Mutational analysis of a nanobody designed against a MaoC-like protein

The starting design was a 113-residue nanobody (VHH) modelled against a bacterial MaoC-like domain-containing protein. All structures and effects on binding described here were computed, not measured.

Target sequence: MHFADLTLGYEFPAVEHQVTQDIIDLAAVAHLDFNPVHTNIPWNERAQVFHMPDTAAHGMFTMSMMASVVDRHWRAEGAQIRTMQTKFTKPVRVGETTRATGSITELHPLGPGRNAVVVAVRATDSTGDVVAVGTFRVAVPD

Starting nanobody sequence: QVQLVESGGGLVQPGRSLRLSCAASGYSDLFILWAWYRQAPGKQRELVASISDNGGTGYADSVKGRFTISRDNGKNTVYLQMNSLKPEDTAVYYCNVDYFAYWGQGTQVTVSS

Modelled complex:
């Protein structure tokens, strides 16, 4: 790909992931985050921190899924995510299917080897509710 | 619940200016991204301008140099200053926050003699 061919408002192909307890537990090991809201079903049944008895996915897992909107096709073309900023708006329950979509919202022609874009990404759950939004700053080869 | 209210649209002659406003109400003060989209009759909605929470901006090529997006965080308001308007800028303009999470109702801009 070439930076000059990129346009404001380009829509990335959507990415979907089914959230299972196995994936949540694996993310707990990978991120060293064993907060019981993610890993302890009996604790959640009593505490209901998010007003639900189920475990919830890590924010880092949801952010990784959102990053895959960019990386699924662009990493092989040499693009690199440099920074991510994410706002989590609803917990993602175990058993949910999440869907992420993204669009280019800024183009930065900073010169050869330094060109960059900003991609806005959002994730929704199976009810259509937004669970996370974010901006990803991506270095793009030229 | 977040609500967005657009204003400032109207009928103007080519070469004139308009300023659109979008005021947000609701409990969230930490919007990451504001954007203006427009949709002309028979066309798909297109991103016109965006501004992120750190002040970074994006503009479509068709409006670059003529339109300016800005925001006032103290009023939860984003603006689109539209100068040197052309007939091809005729569209319904929509305010959007946090990448499709919240939309306004739209305001009509018509540029004709």
């Amino acid at each position: 790909m070439h930076f000059a061919d990129l346009t404001l408002g380009y829509e990335f192909p959507a990415v979907e992931h089914q959230v299972t307890q196995d994936i949540i537990d694996l993310a707990a090991v990978a991120h060293l985050d064993f907060n019981p809201v993610h890993t302890n079903i009996p604790w959640n049944e009593r505490a209901q921190v998010f007003h639900m008895p189920d475990t919830a996915a890590h924010g880092m897992f949801t952010m990784s899924m959102m990053a895959s909107v960019v990386d699924r096709h662009w990493r092989a073309e040499g693009a690199q995510i440099r920074t991510m900023q994410t706002k989590f708006t609803k917990p993602v329950r175990v058993g949910e299917t999440t869907r992420a979509t993204g669009s280019i919202t800024e183009l930065h022609p900073l010169g050869p080897g330094r060109n960059a874009v900003v991609v806005a990404v959002r994730a929704t759950d199976s009810t259509g509710d937004v669970v996370a939004v974010g901006t990803f700053r991506v270095a793009v080869p030229d | 619940q977040v609500q967005l209210v657009e204003s400032g649209g109207g009928l103007v002659q080519p070469g004139r200016s308009l300023r659109l406003s979008c005021a947000a109400s609701g409990y969230s003060d930490l919007f990451i991204l504001w954007a203006w989209y427009r949709q002309a009759p028979g066309k798909q909605r297109e991103l016109v301008a965006s501004i992120s929470d750190n002040g970074g901006t994006g503009y479509a090529d068709s409006v670059k140099g003529r339109f300016t997006i800005s925001r006032d965080n103290g009023k939860n308001t984003v603006y689109l200053q539209m100068n040197s308007l052309k007939p091809e800028d005729t569209a319904v303009y929509y305010c959007n926050v946090d990448y499709f999470a919240y939309w306004g109702q739209g305001t009509q801009v018509t540029v004709s003699s």

Residues are numbered sequentially along each chain, not by an antibody scheme. The nanobody lay across several strands of the target. CDR1 met the region around the target's K87, CDR2 ran past its Q85, T105 and E106, and CDR3 reached from its K87 to E11 and R122. The framework residue L47 rested against the target's L8, G9 and T105.

1. The first round changed D to S at position 53 in CDR2, where the aspartate hydrogen-bonded to the target's Q85. Following this mutation, predicted binding was enhanced, and the variant became the best design so far. Serine kept the bond, suggesting that a small neutral hydroxyl could serve this amide without the cost of desolvating a charge.

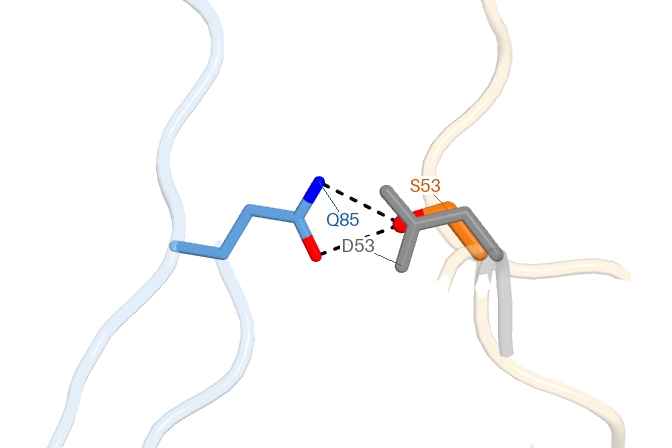
D to S at position 53 beside the target's Q85, with the old side chain gray, the new one orange and target residues blue. The close-ups each come from a single predicted structure, whose polar contacts are dashed; the discussion ignores those that don't recur across predictions.

2. D98 in CDR3, which formed a salt bridge with the target's K87 and lay against its V133, was changed to F. The complex was then predicted to be far less stable, and serine 53 remained the only mutation kept. No reliable pose emerged. Phenylalanine cannot pair with lysine's charge, and extra hydrophobic surface probably could not compensate.

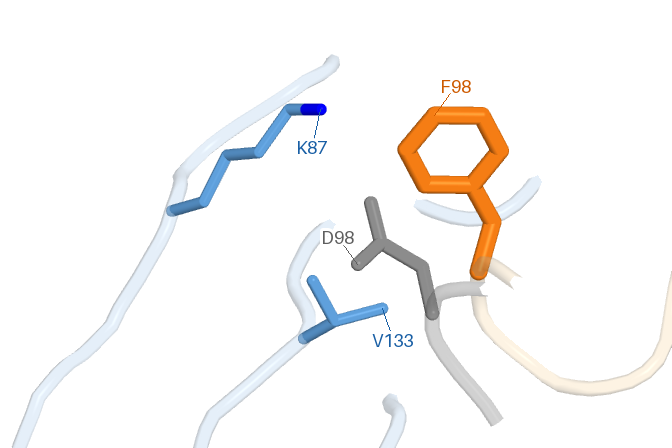
D to F at position 98, overlaid on the earlier pose, with the target's K87 and V133.

3. Two CDR2 mutations were combined, G to E at position 56 and T to Q at position 57. Both original residues grazed the target's E106, and the threonine also its H108. This variant's predicted binding was far weaker than that of the best design so far, and it was dropped. Its placement was uncertain. Glutamate may have been repelled by E106, although neither mutation was tested alone.

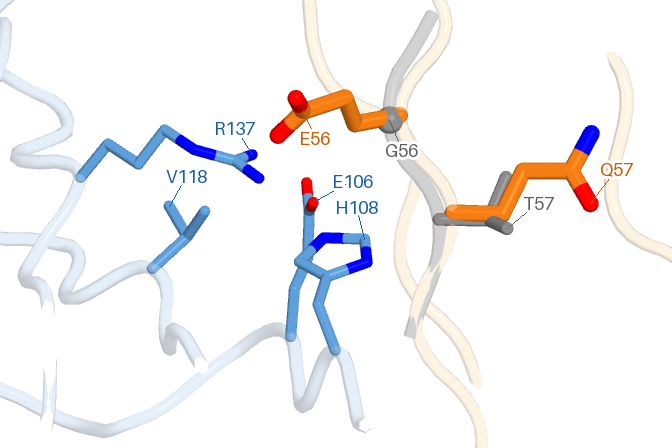
G to E at position 56 and T to Q at position 57, overlaid on the earlier pose, near the target's E106 and H108.

4. Y to H at position 99 altered a CDR3 residue that hydrogen-bonded to the target's E11 and G102 backbone and nestled against its residues 101–103 and 120–122. Following the mutation, predicted binding was reduced, so tyrosine stayed. The variant could not be placed with confidence. The shorter histidine was probably unable both to fill the site and to reach E11.

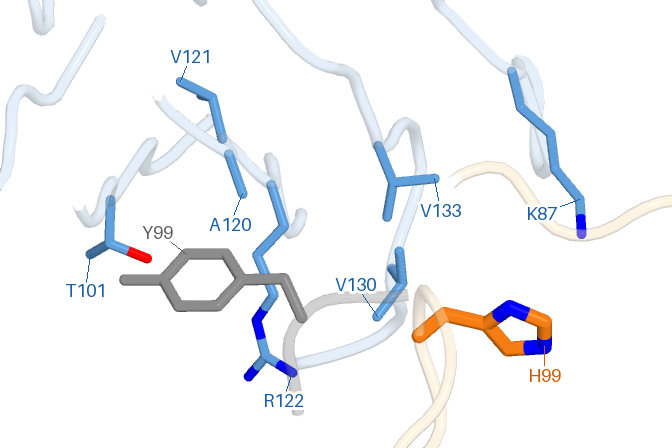
Y to H at position 99, overlaid on the earlier pose, with target residues including T101, A120, V121 and R122.

5. S50 in CDR2, whose hydroxyl bonded to the backbone of the target's T105, was changed to G. The modelled complex was far less stable, and the mutation was discarded. No dependable arrangement was found. Glycine has no side chain to make that bond, which may have helped hold CDR2 against the strand.

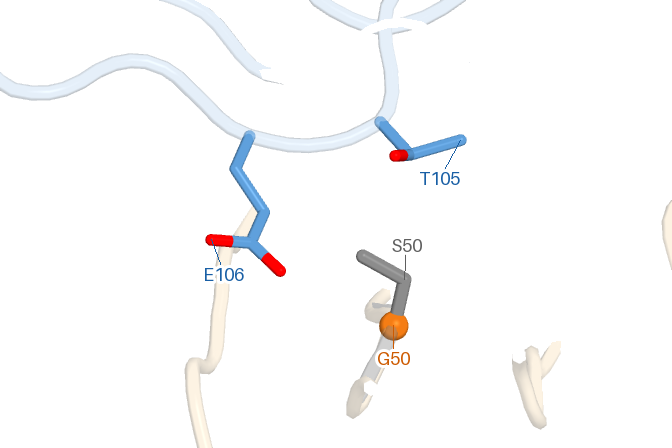
S to G at position 50, overlaid on the earlier pose, with the target's T105 and E106.

6. The next round changed L to R at position 33, where the CDR1 leucine sat against the target's T105. Binding of this variant was predicted to be far weaker than that of the best design so far, and leucine was retained. The pose became doubtful, plausibly because a long, charged side chain suited this close nonpolar contact poorly.

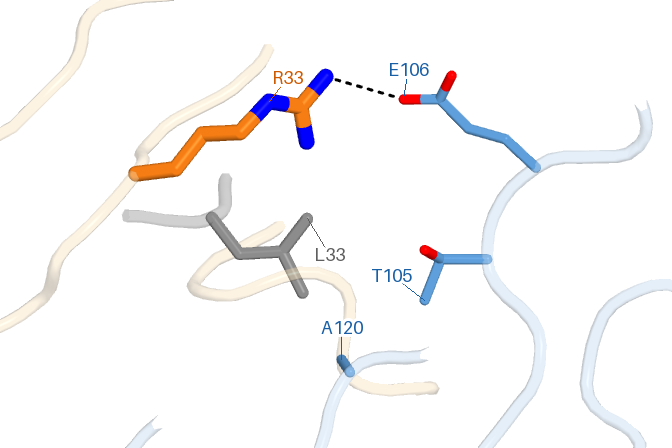
L to R at position 33, with the target's T105, E106 and A120.

7. G to A at position 58 added a methyl group where CDR2 passed lightly over the target's L8, T105 and E106. Following this mutation, computed binding was greatly reduced, and glycine stayed. No trustworthy pose resulted. So large an effect from so small an addition suggested a lack of room, or a backbone conformation that required glycine.

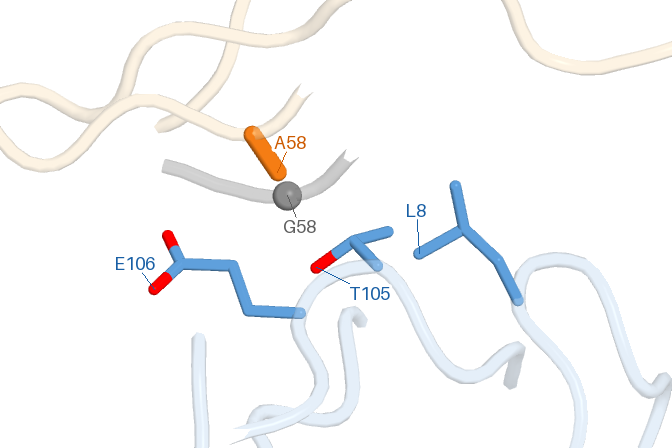
G to A at position 58, with the target's L8, T105 and E106.

8. T to R at position 57 was paired with G to S at position 58, two residues in light contact with the target around E106. The complex was predicted to be far less stable, and neither mutation was kept. Its geometry was unresolved. Losing the glycine might have sufficed, as in round 7, so the arginine could not be judged.

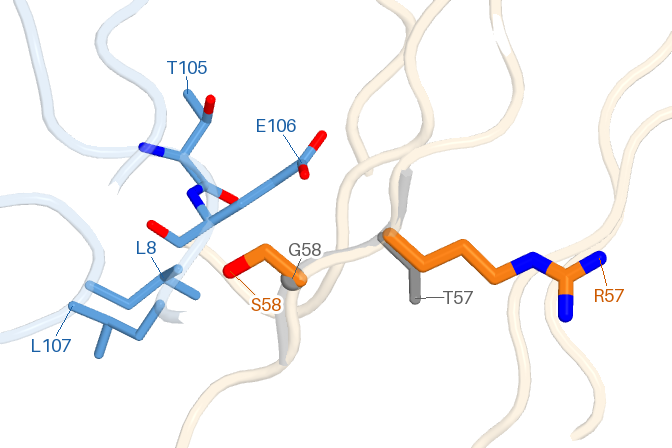
T to R at position 57 and G to S at position 58, overlaid on the earlier pose, with the target's L8, T105, E106 and L107.

9. G58, at the margin of the target's L8, T105 and E106, was next changed to R alone. Predicted binding was far weaker than that of the best design so far, which stood unchanged. The variant had no well-defined position. Any attraction to E106 was apparently outweighed by the cost of placing a side chain here.

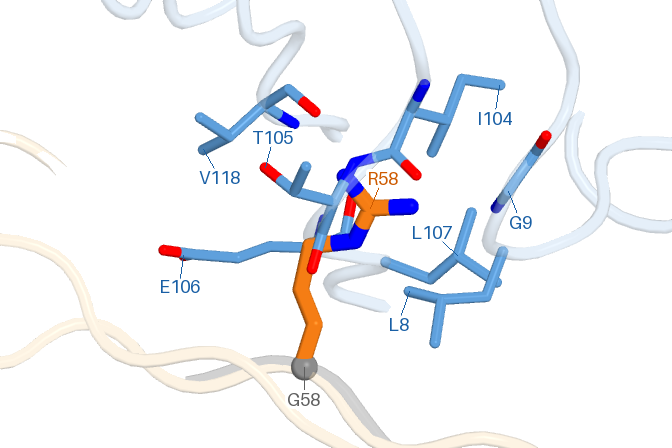
G to R at position 58, overlaid on the earlier pose, with target residues including L8, T105 and E106.

10. D to E at position 29, a CDR1 residue that brushed the target's K87, accompanied Y to F at position 99, whose tyrosine bonded to the target's E11. Following these mutations, predicted binding was sharply reduced, and both were set aside. No reliable pose was obtained. Loss of the tyrosine hydroxyl was a plausible cause, consistent with round 4, but an effect of the glutamate could not be excluded.

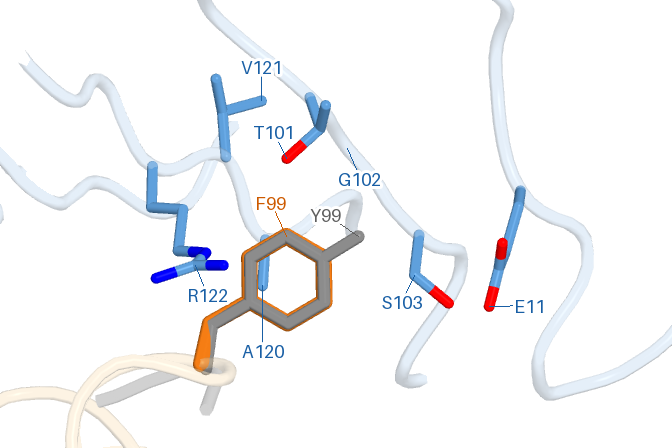
Y to F at position 99, with target residues including E11, G102, S103 and R122.

11. F31 in CDR1, which made only slight contact with the target's K87, was changed to W. The modelled complex was about equally stable, and phenylalanine was retained. Tryptophan met K87 just as lightly, so the larger ring seemed to find no useful new surface.

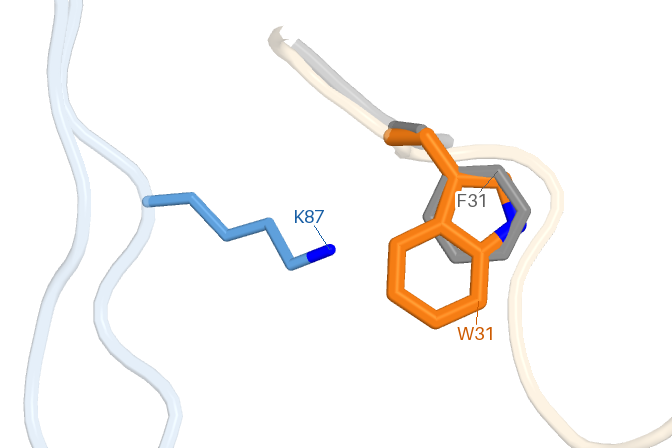
F to W at position 31, beside the target's K87.

12. S to T at position 52 modified a CDR2 residue hydrogen-bonded to the target's E106. This variant was predicted to bind far more weakly than the best design so far and was not kept. Its pose was uncertain. Threonine retains a hydroxyl, so its added methyl may have crowded the site or turned that hydroxyl away.

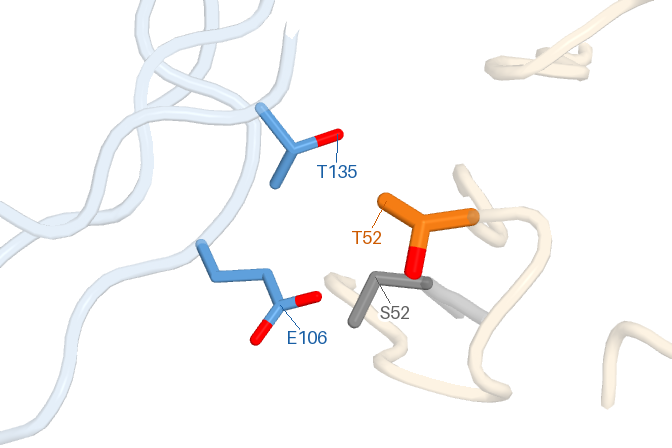
S to T at position 52, with the target's E106 and T135.

13. CDR1 received L to G at position 30 and I to L at position 32. L30 bonded through its backbone to the target's K87, while I32 lay against the target's K87, V133 and G134. Following these mutations, predicted binding was enhanced, and both were carried forward. G30 preserved the backbone bond, and L32 now met the target's Q85, T86, K87 and G134, although the nanobody's Y99 lost its contact with T101 and its bond to G102. A more flexible loop or a better-fitting side chain could have been responsible, but the two mutations were not separated.

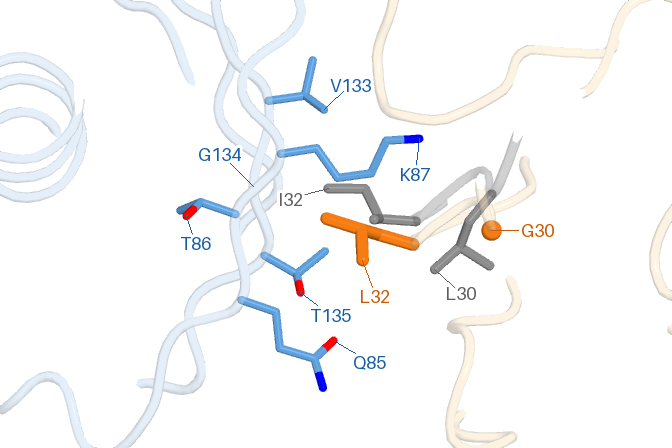
L to G at position 30 and I to L at position 32, with target residues including Q85, T86, K87 and G134.

14. Y59 in CDR2, which grazed the target's L8, was changed to R. The complex was predicted to be far less stable, and tyrosine stayed. Arginine also grazed L8, and the nanobody's Y99 even regained its interactions with the target's T101 and G102, so the contacts did not explain the decline.

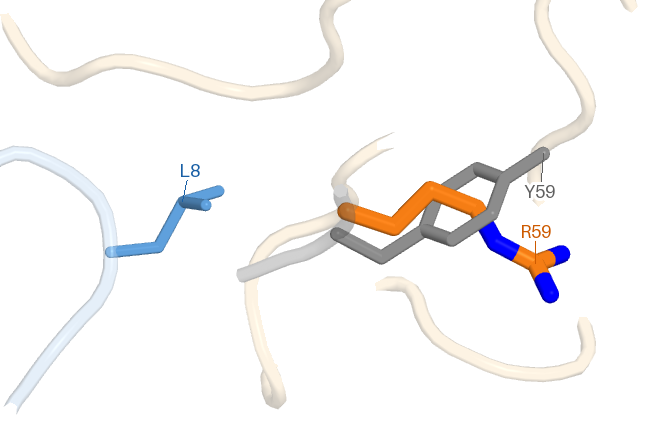
Y to R at position 59, beside the target's L8.

15. S to D at position 50 was combined with Y to V at position 59. The serine bonded to the target's T105 backbone, and the tyrosine skimmed its L8. Predicted binding was far weaker than that of the best design so far, and both mutations were dropped. No pose could be trusted. Aspartate cannot ordinarily donate a hydrogen bond as serine does, but both positions had proved sensitive alone, so either could have contributed.

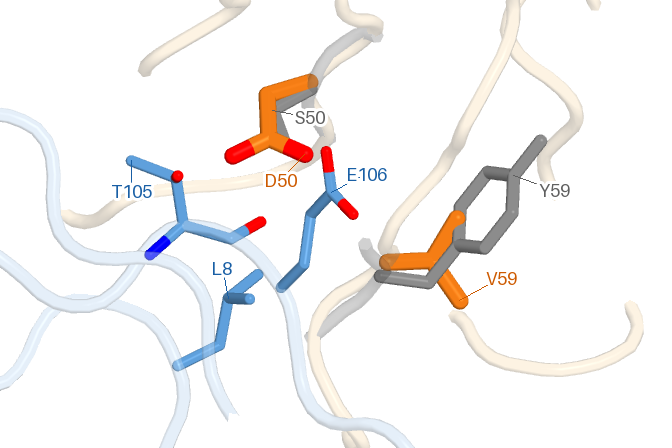
S to D at position 50 and Y to V at position 59, overlaid on the earlier pose, with the target's L8, T105 and E106.

16. S to F at position 50 came with T to K at position 57, replacing the residue bonded to the target's T105 backbone and one that brushed its E106 and H108. Following these mutations, computed binding was greatly reduced, and neither was adopted. Placement was again unreliable. Like glycine and aspartate, phenylalanine lacked the hydroxyl, a likely shared cause, though the lysine's part remained unknown.

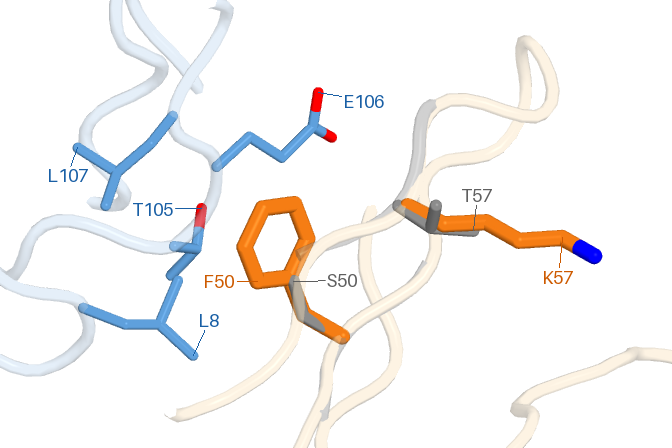
S to F at position 50 and T to K at position 57, overlaid on the earlier pose, with the target's L8, T105, E106 and L107.

17. F100 in CDR3, then resting on the target's V130 and V133, was changed to L. The modelled complex was far more stable, and this variant became the best design so far. Leucine contacted only V130, while the neighbouring Y99 gained close contact with the target's E11 and recovered its bond to the G102 backbone. The smaller side chain may have let the tyrosine settle more fully into its site.

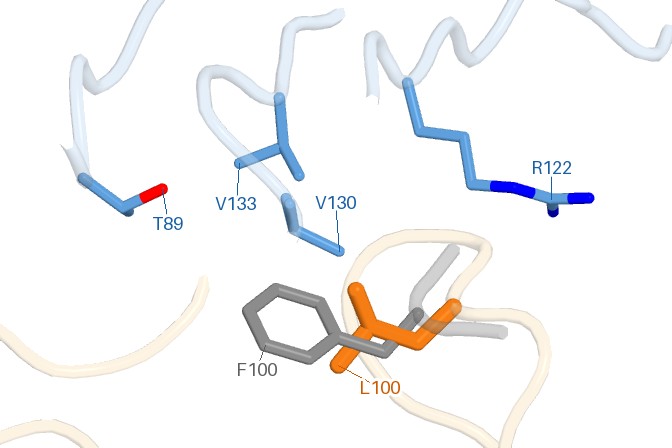
F to L at position 100, with the target's T89, R122, V130 and V133.

18. T to H at position 57 and G to Y at position 58 enlarged two residues that lightly touched the target around T105 and E106. This variant's predicted binding was far weaker than that of the best design so far, and it was discarded. It adopted no dependable pose. The result matched every other replacement of G58, although the histidine's effect was not isolated.

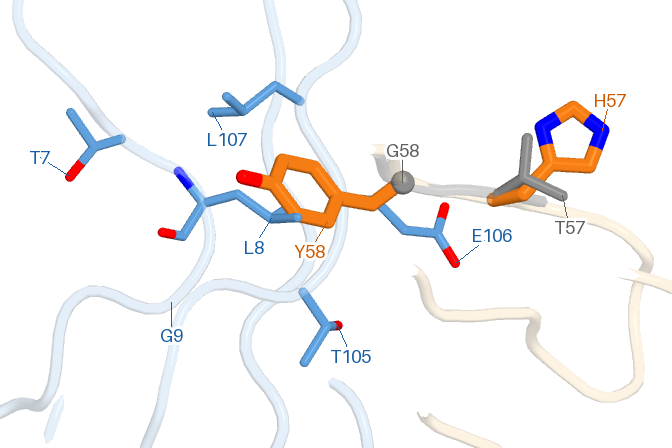
T to H at position 57 and G to Y at position 58, overlaid on the earlier pose, with target residues including L8, T105 and E106.

The best design overall came from round 17 and carried G30, L32, S53 and L100. Its interface was modelled with confidence, and its predicted binding was far stronger than that of the starting design.

Final nanobody sequence: QVQLVESGGGLVQPGRSLRLSCAASGYSDGFLLWAWYRQAPGKQRELVASISSNGGTGYADSVKGRFTISRDNGKNTVYLQMNSLKPEDTAVYYCNVDYLAYWGQGTQVTVSS

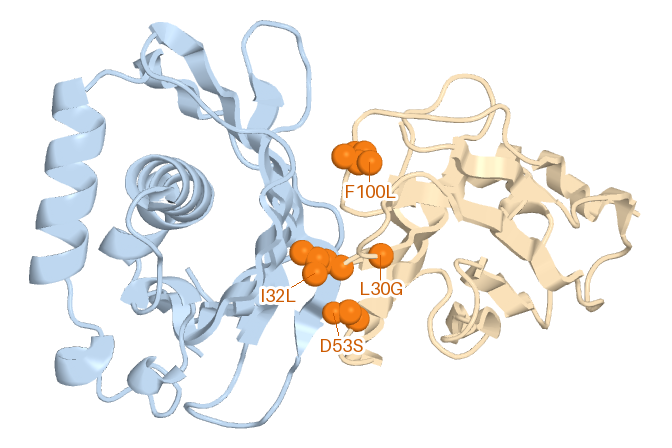
The whole final complex, with the target pale blue, the nanobody pale orange and side chains that differ from the start as orange spheres.

For this target, the predictions favored a CDR3 with an acidic residue at position 98 to pair with the target's K87, tyrosine at 99 to lie between its residues 101–103 and 120–122 while bonding to E11, and leucine over phenylalanine at 100, against its V130. In CDR2 they favored small hydroxyl side chains, with serines at 50, 52 and 53 bonding to the target's T105 backbone, E106 and Q85 respectively. In CDR1 they favored leucine at 33, against the target's T105, and the combination of glycine at 30 with leucine at 32 near its K87. The framework's L47 also contributed contacts but was never varied.

The predictions disfavored removing the charge at nanobody position 98 or the hydroxyl at 50, replacing Y99, branching the side chain at 52, and placing arginine at 33 or 59. Every side chain tried at 58 fared poorly, as did all variants altered at 57, though that position was never changed alone. Light contact with the target was therefore no guarantee that a position had room for more.